Engineer: The target is a bacterial ABC transporter: MDEVVRLEHIYKEIEGRVILKDVNFSVYKGEIFSIIGGSGSGKTSITKLIVGLWKPTKGKVLVFRKNVPELSGLELDELRKNIGYVFQEGALFDSYRVWENVVFYYLEHGKHNKEELRKMALENLKLVNVDESVLDLYPSELFGGMRKRVAIARAIATRPQLIIYDEPTSGLDPITSRVIDKLILELRNKTGTTSLVVTHDMISAFTISDRVMVIKNGEIIAIGKPDEVIDYPHPYIQEFVGAIKSCLKHAKV

The starting binder is: MSEDEREFKRLLKKAFRFARKYGDEEFLDIAEEFAFMGSKVSPRLLRRLIRILKRKLEKRERRYRR

Predicted starting complex, target first:
Amino acid sequence: MDEVVRLEHIYKEIEGRVILKDVNFSVYKGEIFSIIGGSGSGKTSITKLIVGLWKPTKGKVLVFRKNVPELSGLELDELRKNIGYVFQEGALFDSYRVWENVVFYYLEHGKHNKEELRKMALENLKLVNVDESVLDLYPSELFGGMRKRVAIARAIATRPQLIIYDEPTSGLDPITSRVIDKLILELRNKTGTTSLVVTHDMISAFTISDRVMVIKNGEIIAIGKPDEVIDYPHPYIQEFVGAIKSCLKHAKV
Amino acid sequence: MSEDEREFKRLLKKAFRFARKYGDEEFLDIAEEFAFMGSKVSPRLLRRLIRILKRKLEKRERRYRR
């Protein structure tokens, strides 16, 4: 099997506070894998470890078969070029137009004129169901989850092997959240990309994922396919099971 | 390491120290986002990131000034 990400015996402590405790899991090529947890669960710390923003206290973080904490600065730069990262804050640059944000990594590159860059921007916006009418708008003029879609378009513009979504539905109403969920699934189906989703939105995670991992207080509670995890006999999982089973039953049938 | 790369790293350190000093978790996340983006940009584009991050830090500095 083609592993894209593997965490082996990961511990993380910050100023004596335990953030992650013996975390072990893999993400496979083409998979949508979701990490579910509440505030303080450690879920965002995992994404920071994967992209080398943080180092683990113990253990190995393998991304593209390379142990990230051991990479030189140049090697880390090269690894990150193959990662798309949709940050929770999703900070589009307000001083740049939508098209400039989408192809940001190609600006000042010297290989493309403005018309080529605008064409690239539109191609990526089409992948996130956004038409050319927004190309010349600024981020402040966007509504209804459009900022998130443009952020996703920017993340995919470099054609990464791995896309990380940090709380992609946070702060969105339920209808817009479902639109983003469908988009993540469509992107995987269109491009075959590997997707890592970090979220506290259990309905979203159980709806779109090939596998889910539930983490609480820095520890893995359960990991597996949605229909395996939903039946896992743990009080934390049982708290939301009724609503999730109802939603999953209707979607399956 | 180019002069722009040294300036960017210095600016990031300043941004991180500022965010931690005032407990500004949102700005801490912004600084981390810029560190990641700095790995993906061409050398010429790095100057744009420097300018943007400087502006964000200056705005934060005004917010906390008494």
């Amino acid at each position: 099997m083609d592993e894209v990400v593997r965490l082996e015996h990961i511990y993380k402590e910050i100023e004596g506070r335990v953030i992650l405790k013996d975390v072990n899991f893999s993400v496979y090529k083409g998979e949508i894998f979701s990490i579910i947890g509440g505030s303080g669960s450690g879920k965002t710390s995992i994404t920071k470890l994967i992209v080398g923003l943080w180092k683990p206290t113990k253990g190995k973080v393998l991304v593209f078969r390379k142990n990230v904490p051991e990479l030189s600065g140049l090697e880390l730069d090269e690894l990150r070029k193959n990662i798309g990262y949709v940050f929770q804050e999703g900070a589009l640059f307000d001083s740049y137009r939508v098209w400039e944000n989408v192809v940001f990594y190609y600006l000042e590159h010297g290989k493309h004129n403005k018309e080529e860059l605008r064409k690239m921007a539109l191609e990526n916006l089409k992948l996130v169901n956004v038409d050319e009418s927004v190309l010349d708008l600024y981020p402040s003029e966007l509504f209804g989850g459009m900022r998130k879609r443009v952020a996703i378009a920017r993340a995919i513009a470099t054609r990464p092997q791995l896309i990380i979504y940090d709380e992609p539905t946070s702060g969105l109403d339920p209808i817009t959240s479902r639109v983003i969920d469908k988009l993540i699934l469509e992107l995987r189906n269109k491009t075959g990309t590997t997707s890592l989703v970090v979220t506290h939105d259990m309905i979203s995670a159980f709806t779109i994922s090939d596998r889910v991992m539930v983490i609480k207080n820095g520890e893995i509670i359960a990991i597996g396919k949605p229909d395996e995890v939903i039946d896992y006999p743990h009080p934390y999982i049982q708290e939301f099971v009724g609503a999730i089973k109802s939603c999953l039953k209707h979607a399956k049938v | 390491m180019s002069e722009d790369e040294r300036e960017f790293k210095r600016l990031l350190k300043k941004a991180f120290r500022f965010a931690r000093k005032y407990g500004d978790e949102e700005f801490l996340d912004i600084a981390e986002e810029f560190a990641f983006m700095g790995s993906k940009v061409s050398p010429r584009l790095l100057r744009r990131l420097i300018r943007i991050l400087k502006r964000k830090l200056e705005k934060r500095e005004r917010r906390y000034r008494r």

Analyst: All structures and binding outcomes here, however plausible, are computed rather than measured.

Engineer: Is M37V likely to make the binder stickier toward the target?

Analyst: No, likely less sticky. M37, in the binder's second helix, rests against target F93 and F104. Valine keeps F104 and picks up Y105 but loses F93, perhaps because it is too short. Binder S39 also loses its hydrogen bond to target D77.

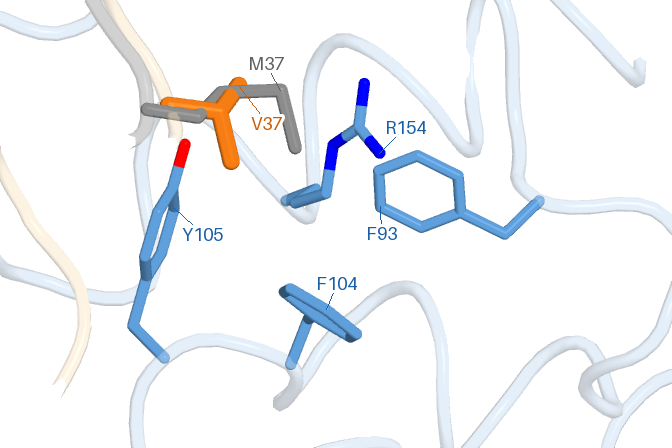
M37V beside target F93, F104, Y105 and R154, with the old side chain gray, the new one orange and target residues blue. Throughout, dashed lines are the polar contacts of just the one model drawn; the discussion ignores those that don't recur across predictions.

Engineer: Relative to the start, is V41G a tighter or a looser binder?

Analyst: Looser, by prediction. V41, in the loop after the binder's second helix, leans on target Y105. Glycine has no side chain to fill that space and may make the loop floppier. The bond from binder S39 to target D77 goes too.

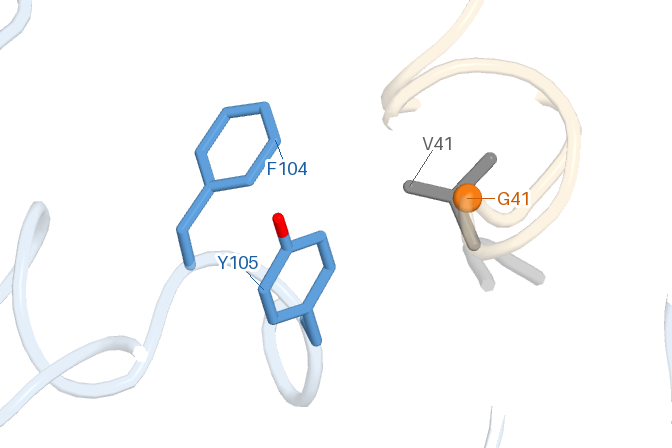
V41G with target F104 and Y105.

Engineer: Your verdict on F34D with R48A: a help, a hindrance, or neither?

Analyst: A major predicted hindrance. Binder F34 touches target F93, while R48, in the third helix, meets target Y96 and forms a salt bridge with E108. The variant cannot be placed reliably, so its contacts are unknown, and neither mutation can be blamed alone.

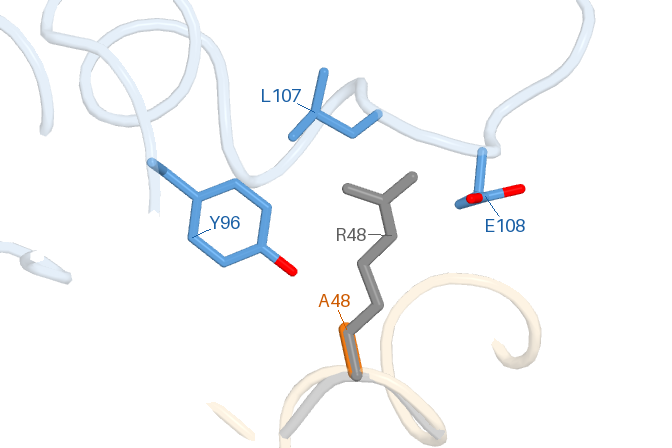
R48A, laid onto the earlier design's pose, with target Y96, L107 and E108.

Engineer: Quick check on E32F: gain, loss, or wash?

Analyst: A predicted loss. Binder E32 forms a salt bridge with target K48 and a hydrogen bond with W54. Phenylalanine still lies against K48 and L53 but makes neither bond, suggesting that packing alone is insufficient here. Binder S39 also loses its bond to target D77, and binder R48 leaves target Y96.

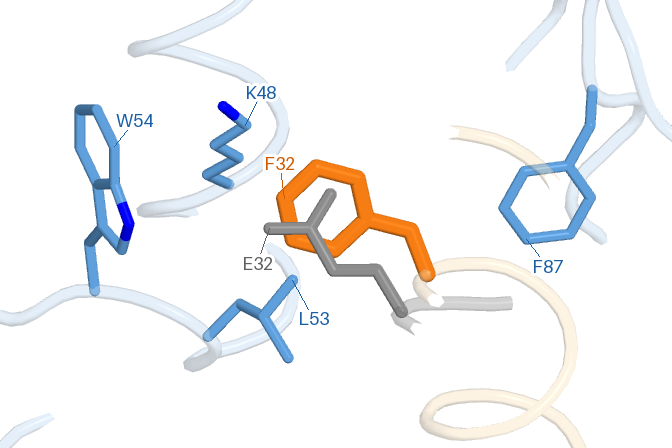
E32F with target K48, L53, W54 and F87.

Engineer: Would F36W with S39D bind better or worse than the start?

Analyst: Far worse, as modelled. Binder F36 nestles among target V51, R80, I83, Y85 and F87, and binder S39 hydrogen-bonds to target D77 and R80. No dependable arrangement emerges for the variant. Tryptophan may overfill the pocket, or aspartate may repel D77.

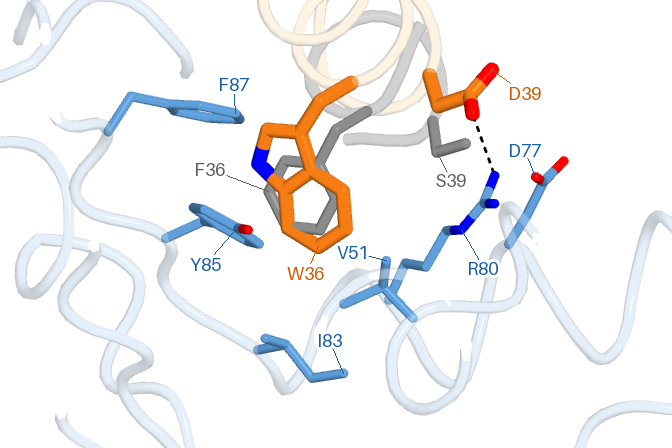
F36W and S39D with target V51, D77, R80, I83, Y85 and F87.

Engineer: What is the expected outcome of D29S with E32K?

Analyst: Probably much diminished binding. Binder D29 only grazes target K48 and E89, whereas binder E32 pairs with that lysine. Reversing its charge could turn attraction into repulsion, but the variant's position is uncertain and D29S may contribute.

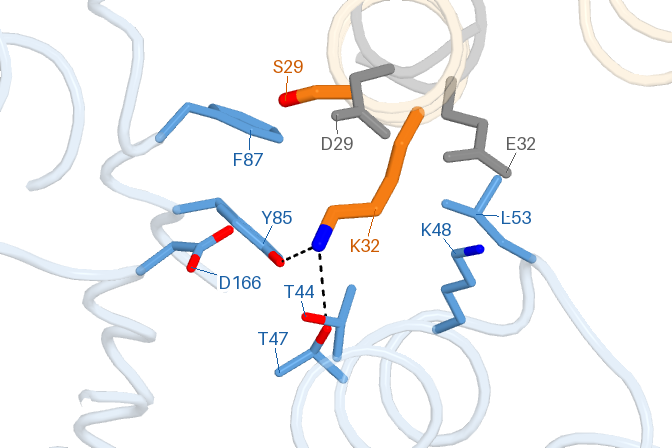
E32K and D29S with target residues including K48, L53, Y85 and F87.

Engineer: Is R44E likely to make the binder stickier?

Analyst: Yes, likely stickier. R44, in the binder's third helix, hardly reaches target E108 and H109. Glutamate settles against both and hydrogen-bonds to the H109 backbone, while binder K40 gains contact with target K81. Those gains apparently outweigh binder R48 losing its salt bridge to target E108. R44E is carried forward in the best design so far.

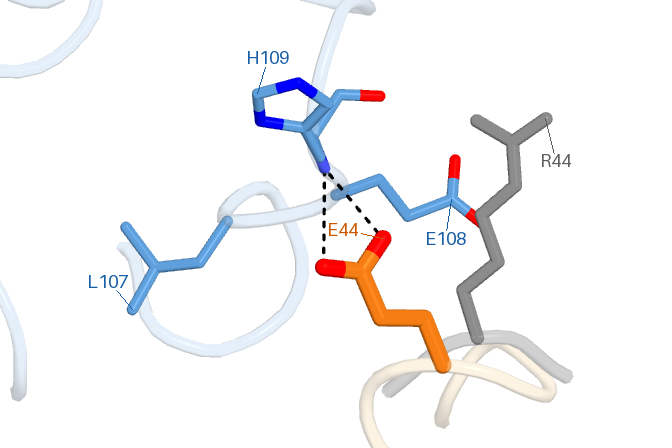
R44E with target L107, E108 and H109.

Engineer: Relative to that design, is F34Q tighter or looser?

Analyst: Looser, the prediction says. The ring of binder F34 lies against target F93, which glutamine only brushes, so a nonpolar surface seems preferable. Binder L45 also trades target F104 for E108, and binder D29 sits near the like-charged target E89.

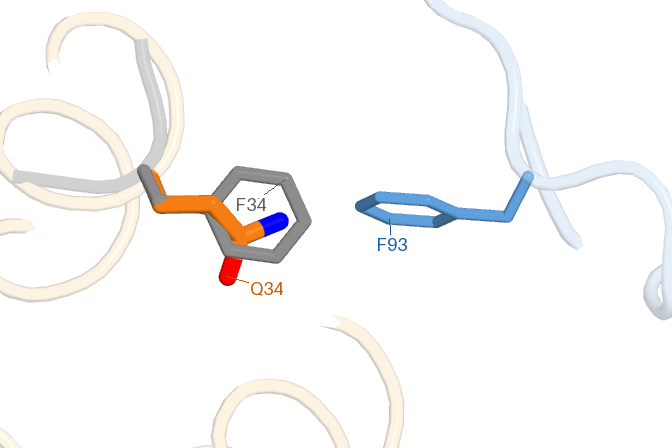
F34Q with target F93.

Engineer: Is S39Y with V41M a help, a hindrance, or neither?

Analyst: A large hindrance, as computed. The small binder S39 bonds to target D77 and R80, and binder V41 now fits against target F104 and Y105. The bulkier replacements may crowd these sites, but there is no trustworthy structure to show it, and this step cannot separate their effects.

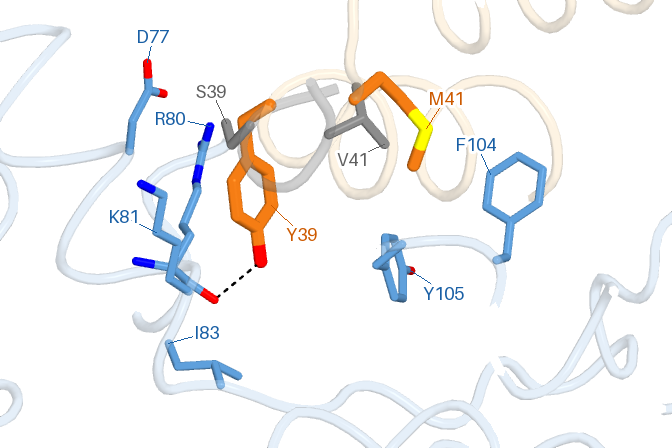
S39Y and V41M with target D77, R80, K81, I83, F104 and Y105.

Engineer: E5R with E26K: gain, loss, or wash?

Analyst: A predicted gain. E26, in the binder's second helix, holds a negative charge near target E89. Lysine rests against E89 instead, plausibly relieving repulsion. Binder E44 also adds a hydrogen bond to target H109. Position 5, in the binder's first helix, has no lasting target contact before or after, but neither mutation is tested alone. Both are carried forward with R44E.

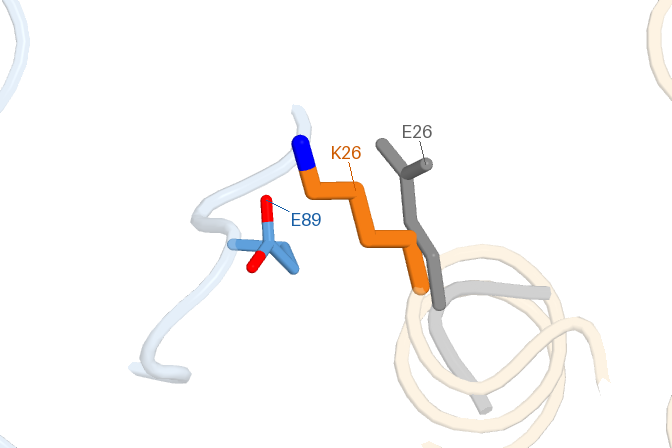
E26K with target E89.

Engineer: Would A35E bind better or worse than the best design so far?

Analyst: Neither; it is predicted to be about the same. Binder A35 skims target L53 and R80. Glutamate sits more fully against L53 but forms no salt bridge with R80, so its charge seems to add little. Alanine stays.

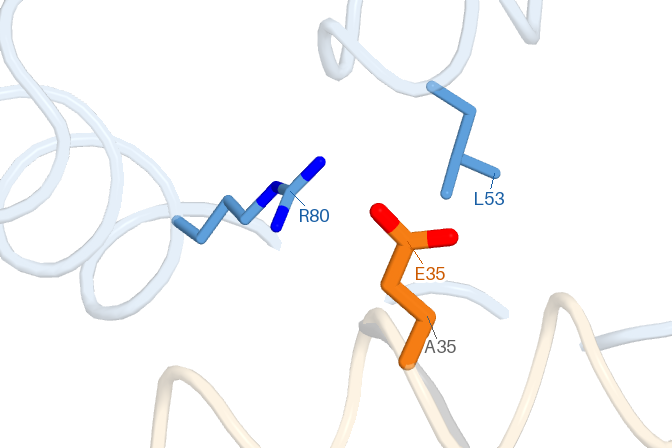
A35E with target L53 and R80.

Engineer: What is the expected outcome of E33S?

Analyst: Probably unchanged binding. Binder E33 touches target F87, G90 and A91, hydrogen-bonds to the A91 backbone and forms a salt bridge with R154. Serine retains only F87, and binder M37 loses target F104. The contacts don't explain why this costs so little. The mutation is not kept.

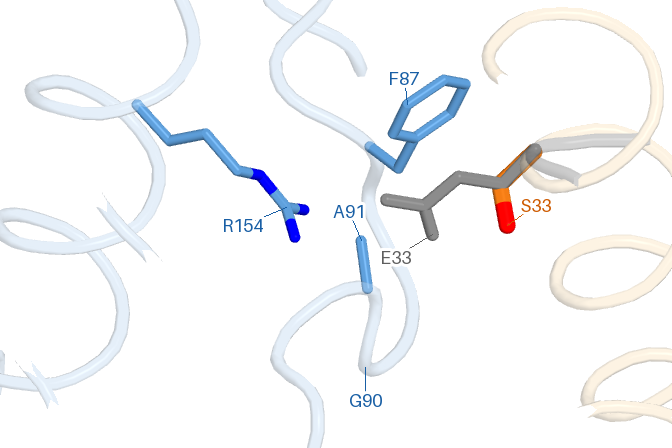
E33S with target F87, G90, A91 and R154.

Engineer: Is M37Q likely to make the binder stickier?

Analyst: No, likely less sticky. Binder M37 now spans target F93, F104 and Y105, while glutamine merely grazes Y105 and R154. Polar contacts elsewhere are both gained and lost. Taken with M37V, this suggests the site needs reach and nonpolar character together.

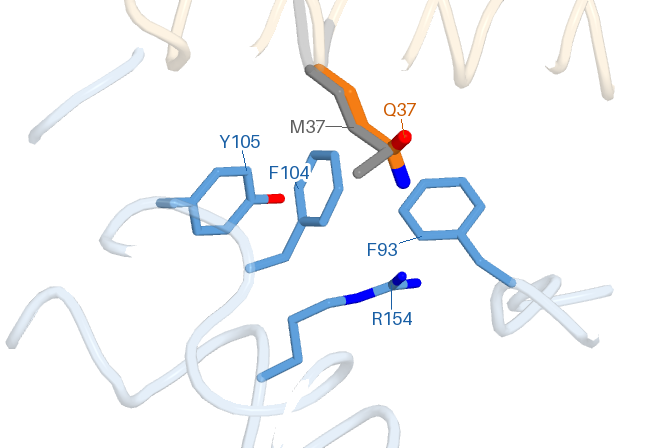
M37Q with target F93, F104, Y105 and R154.

Engineer: Is S42G tighter or looser than the best design so far?

Analyst: Neither; predicted affinity is about level. S42, in the binder's loop, hydrogen-bonds to target E108, which glycine scarcely touches. Binder M37 and V41 lose target F104, but a new backbone hydrogen bond from binder E44 to target E108 may compensate. Serine stays.

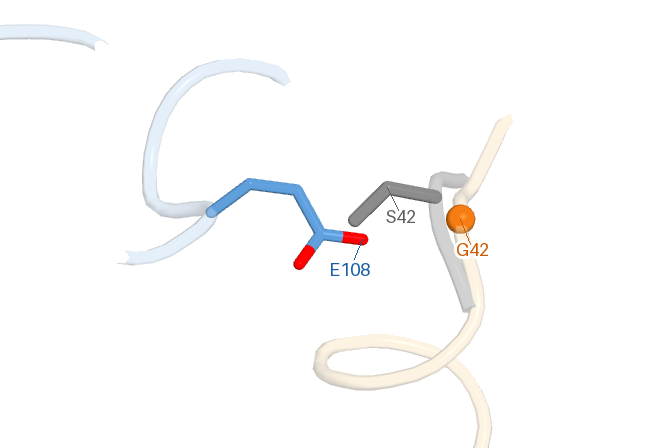
S42G with target E108.

Engineer: Your verdict on M37Q with L45Q: help, hindrance, or neither?

Analyst: An expected hindrance. Binder Q37 hydrogen-bonds to target Y105 but gives up F93 and F104. In the binder's third helix, L45 lies against target F104, Y105 and L107; glutamine loses Y105 and bonds to the L107 backbone. The new bonds seem not to repay the lost packing. M37Q already hurts alone, so the share due to L45Q is unclear.

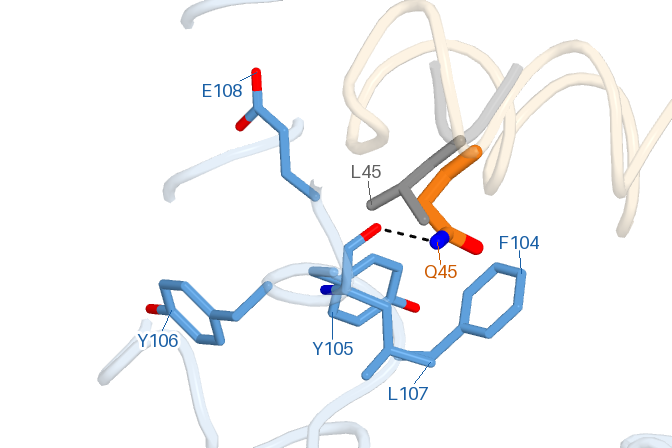
L45Q with target F104, Y105, Y106, L107 and E108.

Engineer: Which design is best overall?

Analyst: The one carrying E5R, E26K and R44E. It has a confidently modelled interface and is predicted to bind far better than the start: MSEDRREFKRLLKKAFRFARKYGDEKFLDIAEEFAFMGSKVSPELLRRLIRILKRKLEKRERRYRR

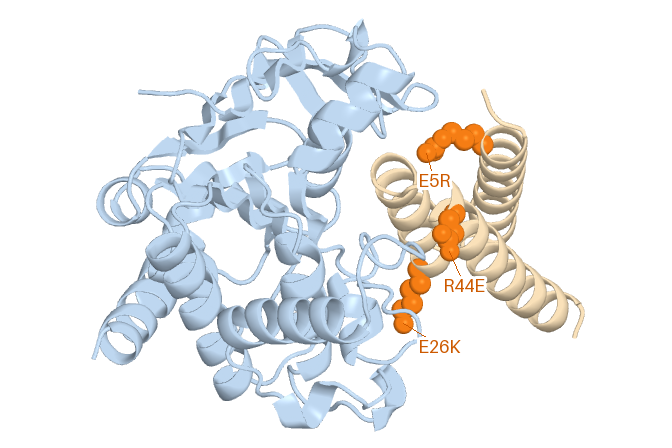
The final complex, with the target pale blue, the binder pale orange and the E5R, E26K and R44E side chains as orange spheres.

Engineer: What does this target want from a binder?

Analyst: The predictions favor nonpolar side chains over target F93, F104 and Y105. The binder supplies aromatic F34, long M37 and compact V41, supported by L45, L49 and I52. Binder F36 fills the pocket by target Y85 and F87, and small, polar S39 bonds to target D77 and R80, though neither is changed alone.

Around that core, they favor glutamate at binder 32 for target K48 and at binder 44 for target H109. Lysine at binder 26 appears to suit target E89, although its evidence is shared with E5R. Binder positions 33, 35 and 42 tolerate the replacements tried.

They argue against shortening the nonpolar contacts or making them polar, and against removing the negative charge at binder 32. With less certainty, since those mutations come in pairs, they also disfavor extra bulk at binder 36, 39 and 41, or an acid facing target D77.